The target is the pEK499-p136 HEPN domain-containing protein from Rhizobium.

Target sequence: MNAETDRQNRLKPKTKTFGLETPYDLYKKLLFDIERLQSSVASANVRYAAFDCAVTANHIVDWVLHFSNDAQHFRLTGKNRLDAKGEPSKGILKGFGKINKDRLLALEFCRQIANSVKHVEVTRGPQMPNMVTGAGVRLKPEVAPYAFIIYNDVKYPILEVFEAMASQWKRFLTEEGFFNPDNEPDDE

Starting minibinder sequence: DEVEEIEKEMKEIIKKNKDLSPSELFRELLKFAAKVLSKISSSTRKKARPLFFKFMEIIDERQ

The two are predicted to dock like this:
């Protein structure tokens, strides 16, 4: 949530007791974080933006489940919110990931990135494939850093992972009733 | 040009891997992307990136 949204929420009347951000608001934040990642040059800023993308992508899960009704929650997770003892059910997020794996193909990558930034490596384009963190050498302004994650000993490009994640979230949120493009005031 | 060649290779990956699950095919396309995108200019990368959205939709249609 950005500072402007926080200010607006603090100024609003008490009737805004559902002041949690909607899943669509987090989706817009994911798009913002991806734009930041895409425009980052220094490797530290690339890693910071990549971490933010991954965290935001995973937080959308929490918001979807928070704003879903009980039937939808059970369908999406295989779990009720509370167990038979009235305690929070265990394994809700694991169930969500398992049930929705094929709809949210990139989510596991995002979870892995959020859990361990050390798997994110940044390199240069074709002319300098083994160069250089964000404090390092820049030989040409048009050569942008290229970041990847390592997952099961394979390198995957993180920007493309996050672009896929955004596409998958847009479709998911539309299908589940959290995003209606006909009712949005602006398609920025 | 380079973008057309990338598209042809992505189509071949999908064709050769018809038996893979959506998750496995997604990983194969990302592995190809990592291999190719590190070797091309950032300008060409920007032009090629929409191909992932196109091929992501193809994967979704198999579901």
């Amino acid at each position: 949530m950005n500072a402007e949204t926080d200010r607006q929420n603090r100024l609003k009347p008490k009737t805004k007791t559902f002041g949690l951000e909607t899943p669509y608001d987090l989706y817009k934040k994911l798009l913002f974080d991806i734009e930041r990642l895409q425009s980052s040059v220094a490797s530290a800023n690339v890693r910071y933006a990549a971490f933010d993308c991954a965290v935001t992508a995973n937080h959308i899960v929490d918001w979807v489940l928070h704003f879903s009704n009980d039937a939808q929650h059970f369908r999406l997770t295989g779990k009720n919110r509370l167990d038979a003892k009235g305690e929070p059910s265990k394994g809700i997020l694991k169930g969500f990931g398992k049930i929705n794996k094929d709809r949210l193909l990139a989510l596991e990558f995002c979870r892995q990135i959020a859990n361990s930034v050390k798997h994110v490596e940044v390199t240069r384009g074709p002319q300098m494939p083994n160069m250089v963190t964000g404090a390092g050498v820049r030989l040409k302004p048009e050569v942008a850093p290229y970041a990847f994650i390592i997952y099961n000993d394979v390198k995957y490009p993180i920007l493309e992972v996050f672009e896929a994640m955004a596409s998958q979230w847009k479709r998911f949120l539309t299908e589940e009733g959290f995003f209606n493009p006909d009712n949005e005031p602006d398609d920025e | 040009d380079e973008v057309e060649e990338i598209e042809k290779e992505m189509k071949e990956i999908i064709k050769k891997n018809k038996d893979l699950s959506p998750s496995e095919l997604f990983r194969e396309l990302l592995k190809f992307a990592a291999k190719v995108l590190s070797k091309i200019s950032s300008s060409t990368r920007k032009k090629a990136r929409p191909l992932f959205f196109k091929f992501m939709e193809i994967i979704d249609e198999r579901q």

All structures and binding outcomes here are computed predictions, not measurements.

## Variant 1

Problem: The binder's Lys46, in helix 3, has no lasting contact with the target. Does p.Lys46Glu show enhanced predicted affinity over the starting design?

Solution: No, it is comparable. Glu46 hydrogen-bonds to the target's Gln38, but this seems to add little. The starting sequence remains the working design.

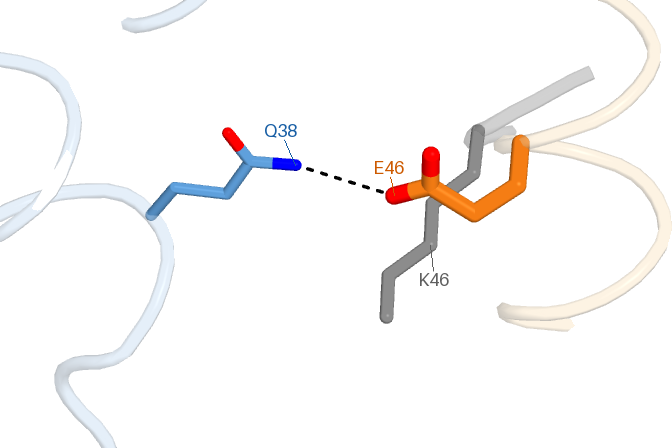
The p.Lys46Glu swap near the target's Gln38, with the old side chain gray, the new one orange and target residues blue. These views use one predicted model apiece and draw its polar contacts as dashes; a bond that most other predictions lack is treated as absent in the text.

## Variant 2

Problem: In binder helix 2, Ala34 rests against the target's Lys155, Tyr156 and Pro157. Is p.Ala34Phe predicted to weaken binding?

Solution: No, it strengthens predicted binding. Phe34 touches Lys155 and Pro157 and reaches the target's Tyr146 and Phe148. The ring probably covers nonpolar surface that a methyl group cannot, outweighing some contacts lost by helix 3. The swap enters the working design.

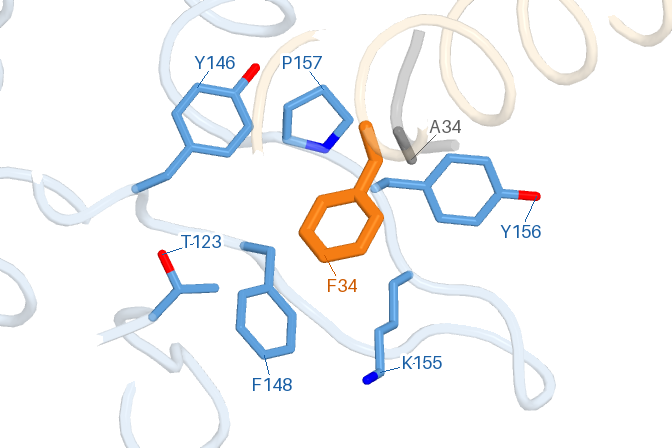
The p.Ala34Phe swap with the target's Tyr146, Phe148, Lys155, Tyr156 and Pro157.

## Variant 3

Problem: Arg49, in binder helix 3, lies against the target's Leu159 and forms salt bridges with Glu160 and Glu163. Would p.Arg49Tyr hurt the binder's modelled grip?

Solution: Yes, predicted binding is far weaker. Tyr49 touches and hydrogen-bonds to Glu160, but the salt bridges are gone. A neutral ring is probably a poor substitute for a positive charge beside these carboxylates. Arg49 stays.

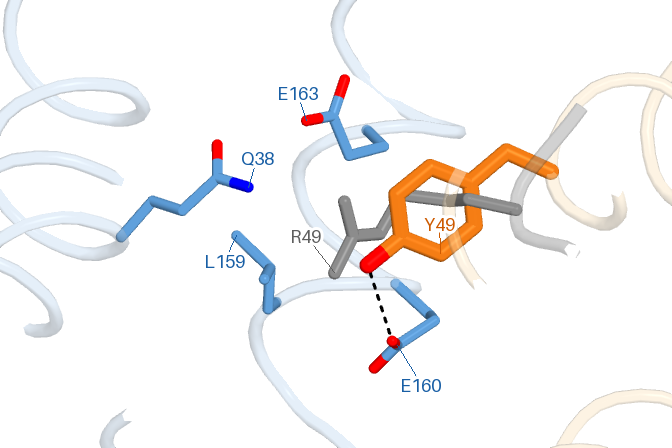
The p.Arg49Tyr swap with the target's Leu159, Glu160 and Glu163.

## Variant 4

Problem: The binder's Phe34 sits against the target's Tyr146, Phe148, Lys155 and Pro157. Does p.Phe34Arg make the predicted association less stable?

Solution: Yes, much less stable. Arg34 hydrogen-bonds to the Lys155 backbone but loses Tyr146 and Phe148, and the binder's Arg49 gives up its salt bridge to Glu160. This site appears to favor a nonpolar ring over a charged chain, so Phe34 is retained.

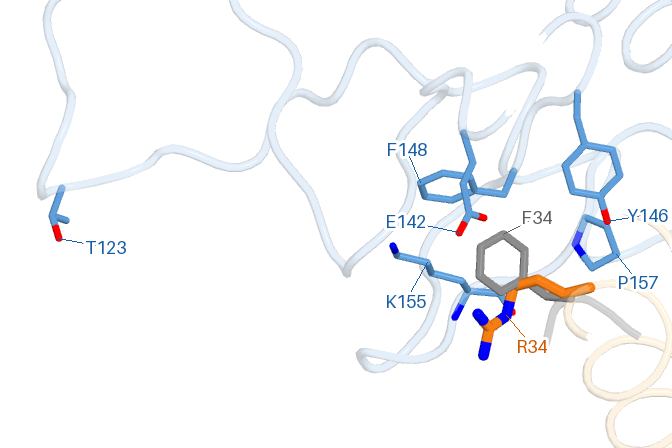
The p.Phe34Arg swap with the target's Tyr146, Phe148, Lys155 and Pro157.

## Variant 5

Problem: Along binder helix 2, Pro22 touches the target's Asp102, Phe26 nestles among Leu105, Ala106, Phe109 and Ala164, and Lys31 meets Val154 and Tyr156. Do p.Pro22Gly, p.Phe26Met and p.Lys31Val together enhance predicted affinity?

Solution: No, it is greatly diminished, and the binder cannot be placed reliably. Losing the ring of Phe26 from its hydrophobic patch is a plausible cause, though glycine and valine also favor helices poorly. No single swap can be blamed, and none is kept.

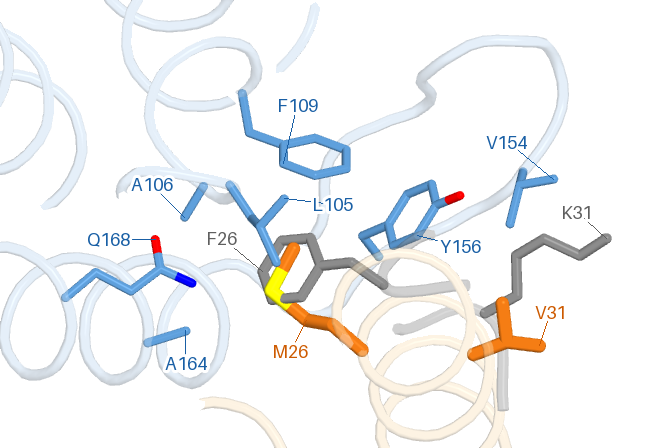
The p.Phe26Met and p.Lys31Val swaps with the target's Leu105, Ala106, Phe109, Val154, Tyr156 and Ala164.

## Variant 6

Problem: The binder's Pro22 leans on the target's Asp102. Does p.Pro22Leu weaken computed binding?

Solution: No, binding looks unaffected. Leu22 touches the same aspartate, while close contact with the target's Glu160 passes from the binder's Arg49 to Leu30. Extra nonpolar bulk apparently offers little here, and the working design is unchanged.

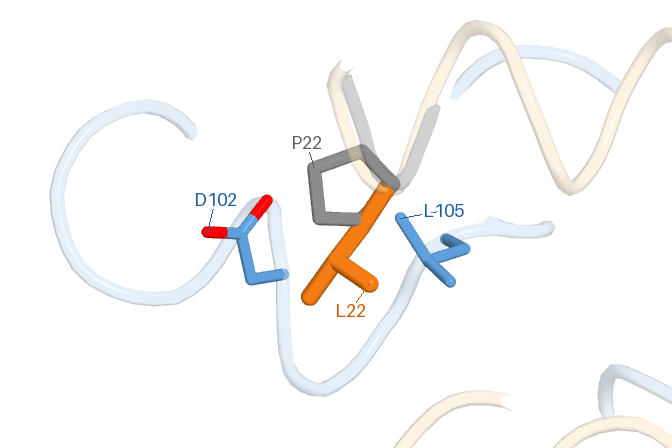
The p.Pro22Leu swap with the target's Asp102 and Leu105.

## Variant 7

Problem: The binder still has Pro22 against the target's Asp102. Would p.Pro22Lys be expected to hurt its grip?

Solution: No, it should improve it. The contacts shift just as they do with leucine, so they do not explain the gain. Lysine's positive charge may suit the nearby Asp102, although no salt bridge appears. Lys22 is carried forward.

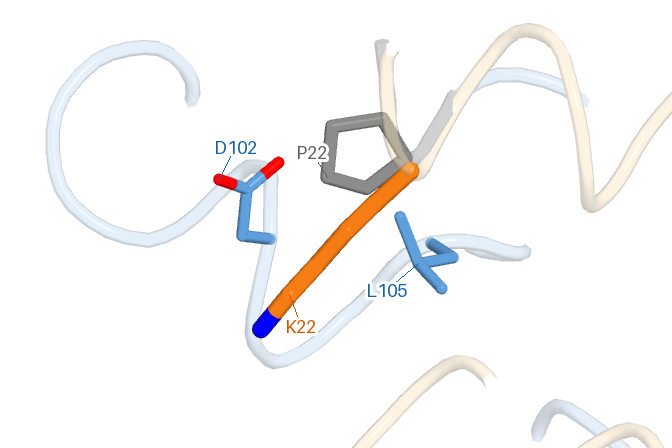
The p.Pro22Lys swap with the target's Asp102 and Leu105.

## Variant 8

Problem: Glu61, late in binder helix 3, only grazes the target's Arg171. Does p.Glu61Asp make the modelled association less stable?

Solution: No, stability is about the same. Asp61 forms a salt bridge with Arg171, but a pairing at the interface's edge may be too exposed to water to matter much. Glu61 stays.

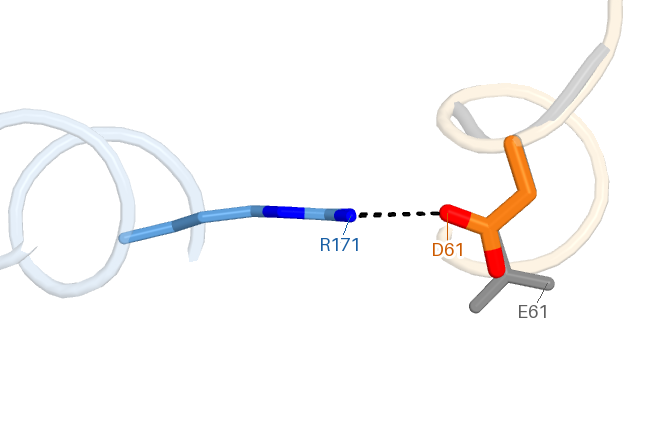
The p.Glu61Asp swap with the target's Arg171.

## Variant 9

Problem: The binder's Phe34 meets the target's Tyr146, Phe148, Lys155 and Pro157. Its Arg45, in helix 3, lies on Tyr146 and hydrogen-bonds to the backbone of Ala144 and Pro145, while its Glu61 skims Arg171. Does combining p.Phe34Tyr, p.Arg45Ile and p.Glu61Gln enhance predicted affinity?

Solution: No, it is diminished. Tyr34 trades Tyr146 for Tyr156, neither Ile45 nor Gln61 holds a contact, and the binder's Ser38 also leaves Tyr146. Letting go of the target loop around Tyr146 probably costs binding, but the swaps' effects cannot be separated. All are dropped.

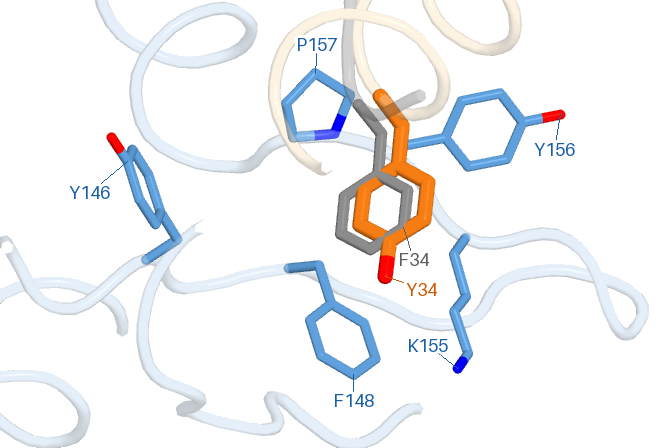
The p.Phe34Tyr swap with the target's Tyr146, Phe148, Lys155, Tyr156 and Pro157.

## Variant 10

Problem: In binder helix 2, Arg27 rests on the target's Phe109 and Tyr156, and Ala33 brushes Tyr146 and Pro157. In helix 3, Glu57 just reaches Ser167. Do p.Arg27Lys, p.Ala33Thr and p.Glu57Asn together weaken predicted binding?

Solution: No, they strengthen it. Lys27 keeps both aromatic neighbors and adds a salt bridge to Glu108, Thr33 settles against Pro157 and Glu160, and Asn57 stays marginal. The binder's Phe52 and Met56 also gain contact with Glu160 and Ala164, respectively. The charge pair and closer fit may both help, with no swap credited alone. All three join the working design.

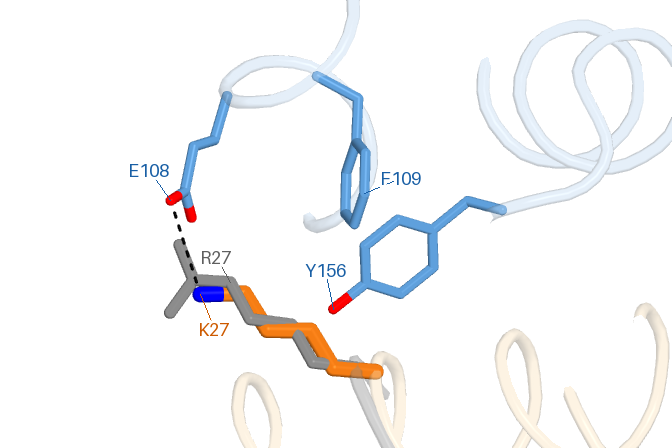
The p.Arg27Lys swap with the target's Glu108, Phe109 and Tyr156.

## Variant 11

Problem: Leu37, in binder helix 2, lightly touches the target's Tyr146 and Glu160. Would p.Leu37Ile hurt the modelled grip?

Solution: Yes, it is expected to weaken binding. Ile37 grazes the same residues and Pro157, and the binder's Asn57 gains a hydrogen bond to Arg171, so contacts do not account for the loss. Isoleucine's branching near the backbone may suit the helix less well. Leu37 remains.

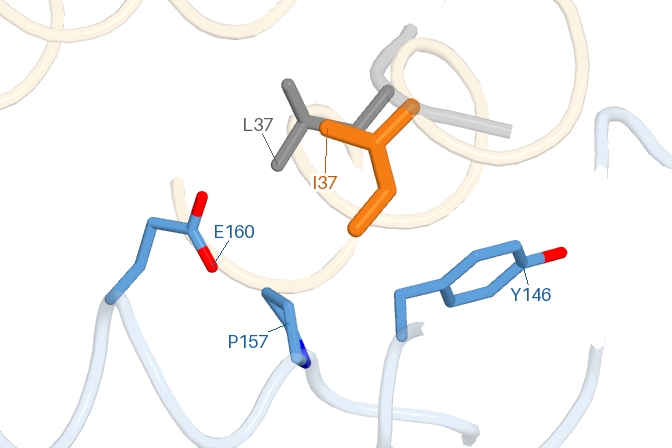
The p.Leu37Ile swap with the target's Tyr146, Pro157 and Glu160.

## Variant 12

Problem: In binder helix 2, Ser23 skims the target's Lys101, Asp102, Leu105 and Glu108. Phe26 sits among Leu105, Ala106, Phe109 and Ala164, and Lys31 lies along Val154 and Tyr156. Do p.Ser23Tyr, p.Phe26Val and p.Lys31Met together make the predicted association less stable?

Solution: Yes, far less stable, with no dependable placement of the binder. Valine may underfill the Phe26 site, or tyrosine may crowd its neighbors. As in variant 5, Phe26 and Lys31 change together, so their roles remain entangled. The working design stands.

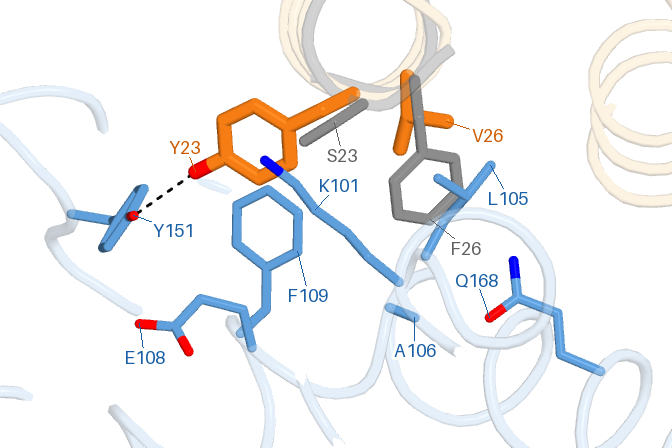
The p.Phe26Val and p.Ser23Tyr swaps with the target's Lys101, Leu105, Ala106, Glu108 and Phe109.

## Variant 13

Problem: The binder's Lys27 pairs with the target's Glu108 and lies across Phe109 and Tyr156. Does p.Lys27Leu show enhanced computed affinity?

Solution: No, it is sharply diminished. Leu27 still touches both rings but cannot form the salt bridge, and the binder's Arg45 loses its hydrogen bond to the Pro145 backbone. Nonpolar contact alone seems insufficient at a position so near Glu108. Lys27 is kept.

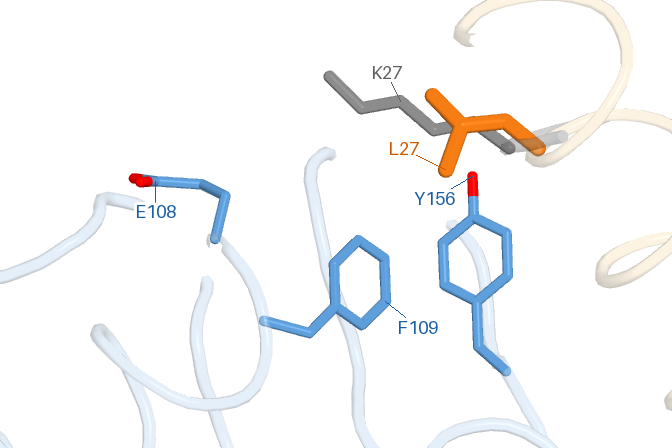
The p.Lys27Leu swap with the target's Glu108, Phe109 and Tyr156.

## Variant 14

Problem: The binder's Phe34 now contacts the target's Tyr146, Phe148, Lys155, Tyr156 and Pro157. Does p.Phe34Ala weaken predicted binding?

Solution: Yes, it does. Ala34 keeps Lys155, Tyr156 and Pro157 and makes a backbone hydrogen bond to Tyr146, but close packing with Tyr146 and Phe148 disappears. The binder's Arg45 also slips off Tyr146. This mirrors variant 2 and suggests the ring still matters, so Phe34 stays.

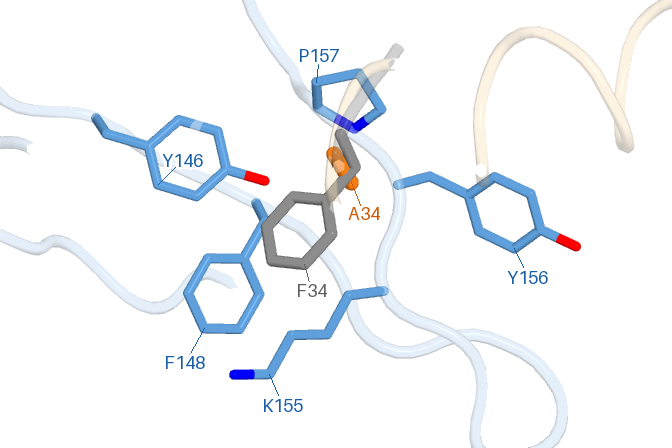
The p.Phe34Ala swap with the target's Tyr146, Phe148, Lys155, Tyr156 and Pro157.

## Variant 15

Problem: The binder's Lys22 touches the target's Asp102, its Ser38 meets Tyr146, and its Phe53, in helix 3, rests on Glu163. Would p.Lys22Pro, p.Ser38Glu and p.Phe53Leu together be expected to hurt its grip?

Solution: Yes, predicted binding weakens. Pro22 and Leu53 keep the same partners, but Glu38 only brushes Tyr146, and the binder's Arg45 trades its Pro145 hydrogen bond for a salt bridge with Glu160. Undoing the gain from variant 7 probably contributes, though the other swaps may too. None is adopted.

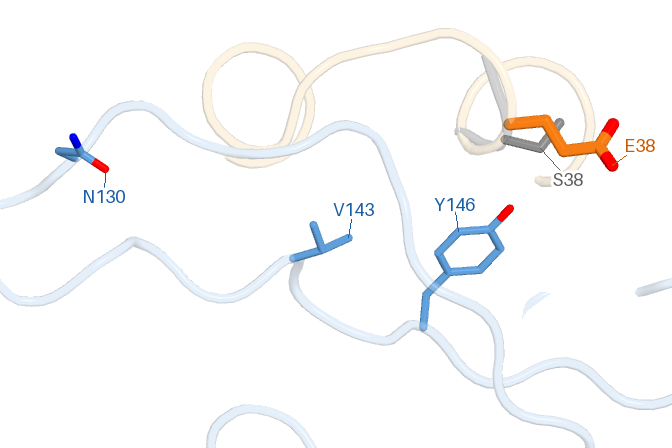
The p.Ser38Glu swap with the target's Asn130, Val143 and Tyr146.

## What the predictions favor

The best design overall is variant 10, which carries p.Pro22Lys, p.Arg27Lys, p.Ala33Thr, p.Ala34Phe and p.Glu57Asn. It is predicted to bind far better than the starting design, with a confidently modelled interface.

Final sequence: DEVEEIEKEMKEIIKKNKDLSKSELFKELLKFTFKVLSKISSSTRKKARPLFFKFMNIIDERQ

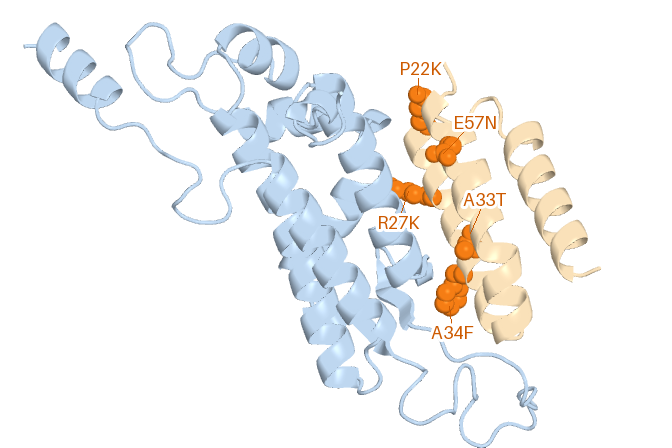
The whole final complex, with the target pale blue, the binder pale orange and side chains that differ from the start as orange spheres.

On binder helix 2, the predictions favor a nonpolar core. Phe34 has the clearest support, reaching the target's Tyr146 and Phe148. Leu30 covers Phe109, Tyr156, Pro157 and Val161, with Thr33 nearby, and Phe26 fills the patch around Leu105 and Ala106.

Around this core, they favor positive binder side chains facing the target's acids: Lys22 near Asp102, Lys27 at Glu108, and Arg49 between Glu160 and Glu163. The binder's Arg45 holds the Tyr146 loop, and its Asp60 and Glu61 pair with Arg171, though neither these salt bridges nor Arg45 is removed in isolation.

The predictions argue against neutral replacements such as leucine at binder position 27 or tyrosine at 49, against alanine or arginine at 34, and against isoleucine at 37. Replacing Phe26 and Lys31 together looks risky, and an extra polar contact at the edge, as at 46 or 61, brings no evident gain.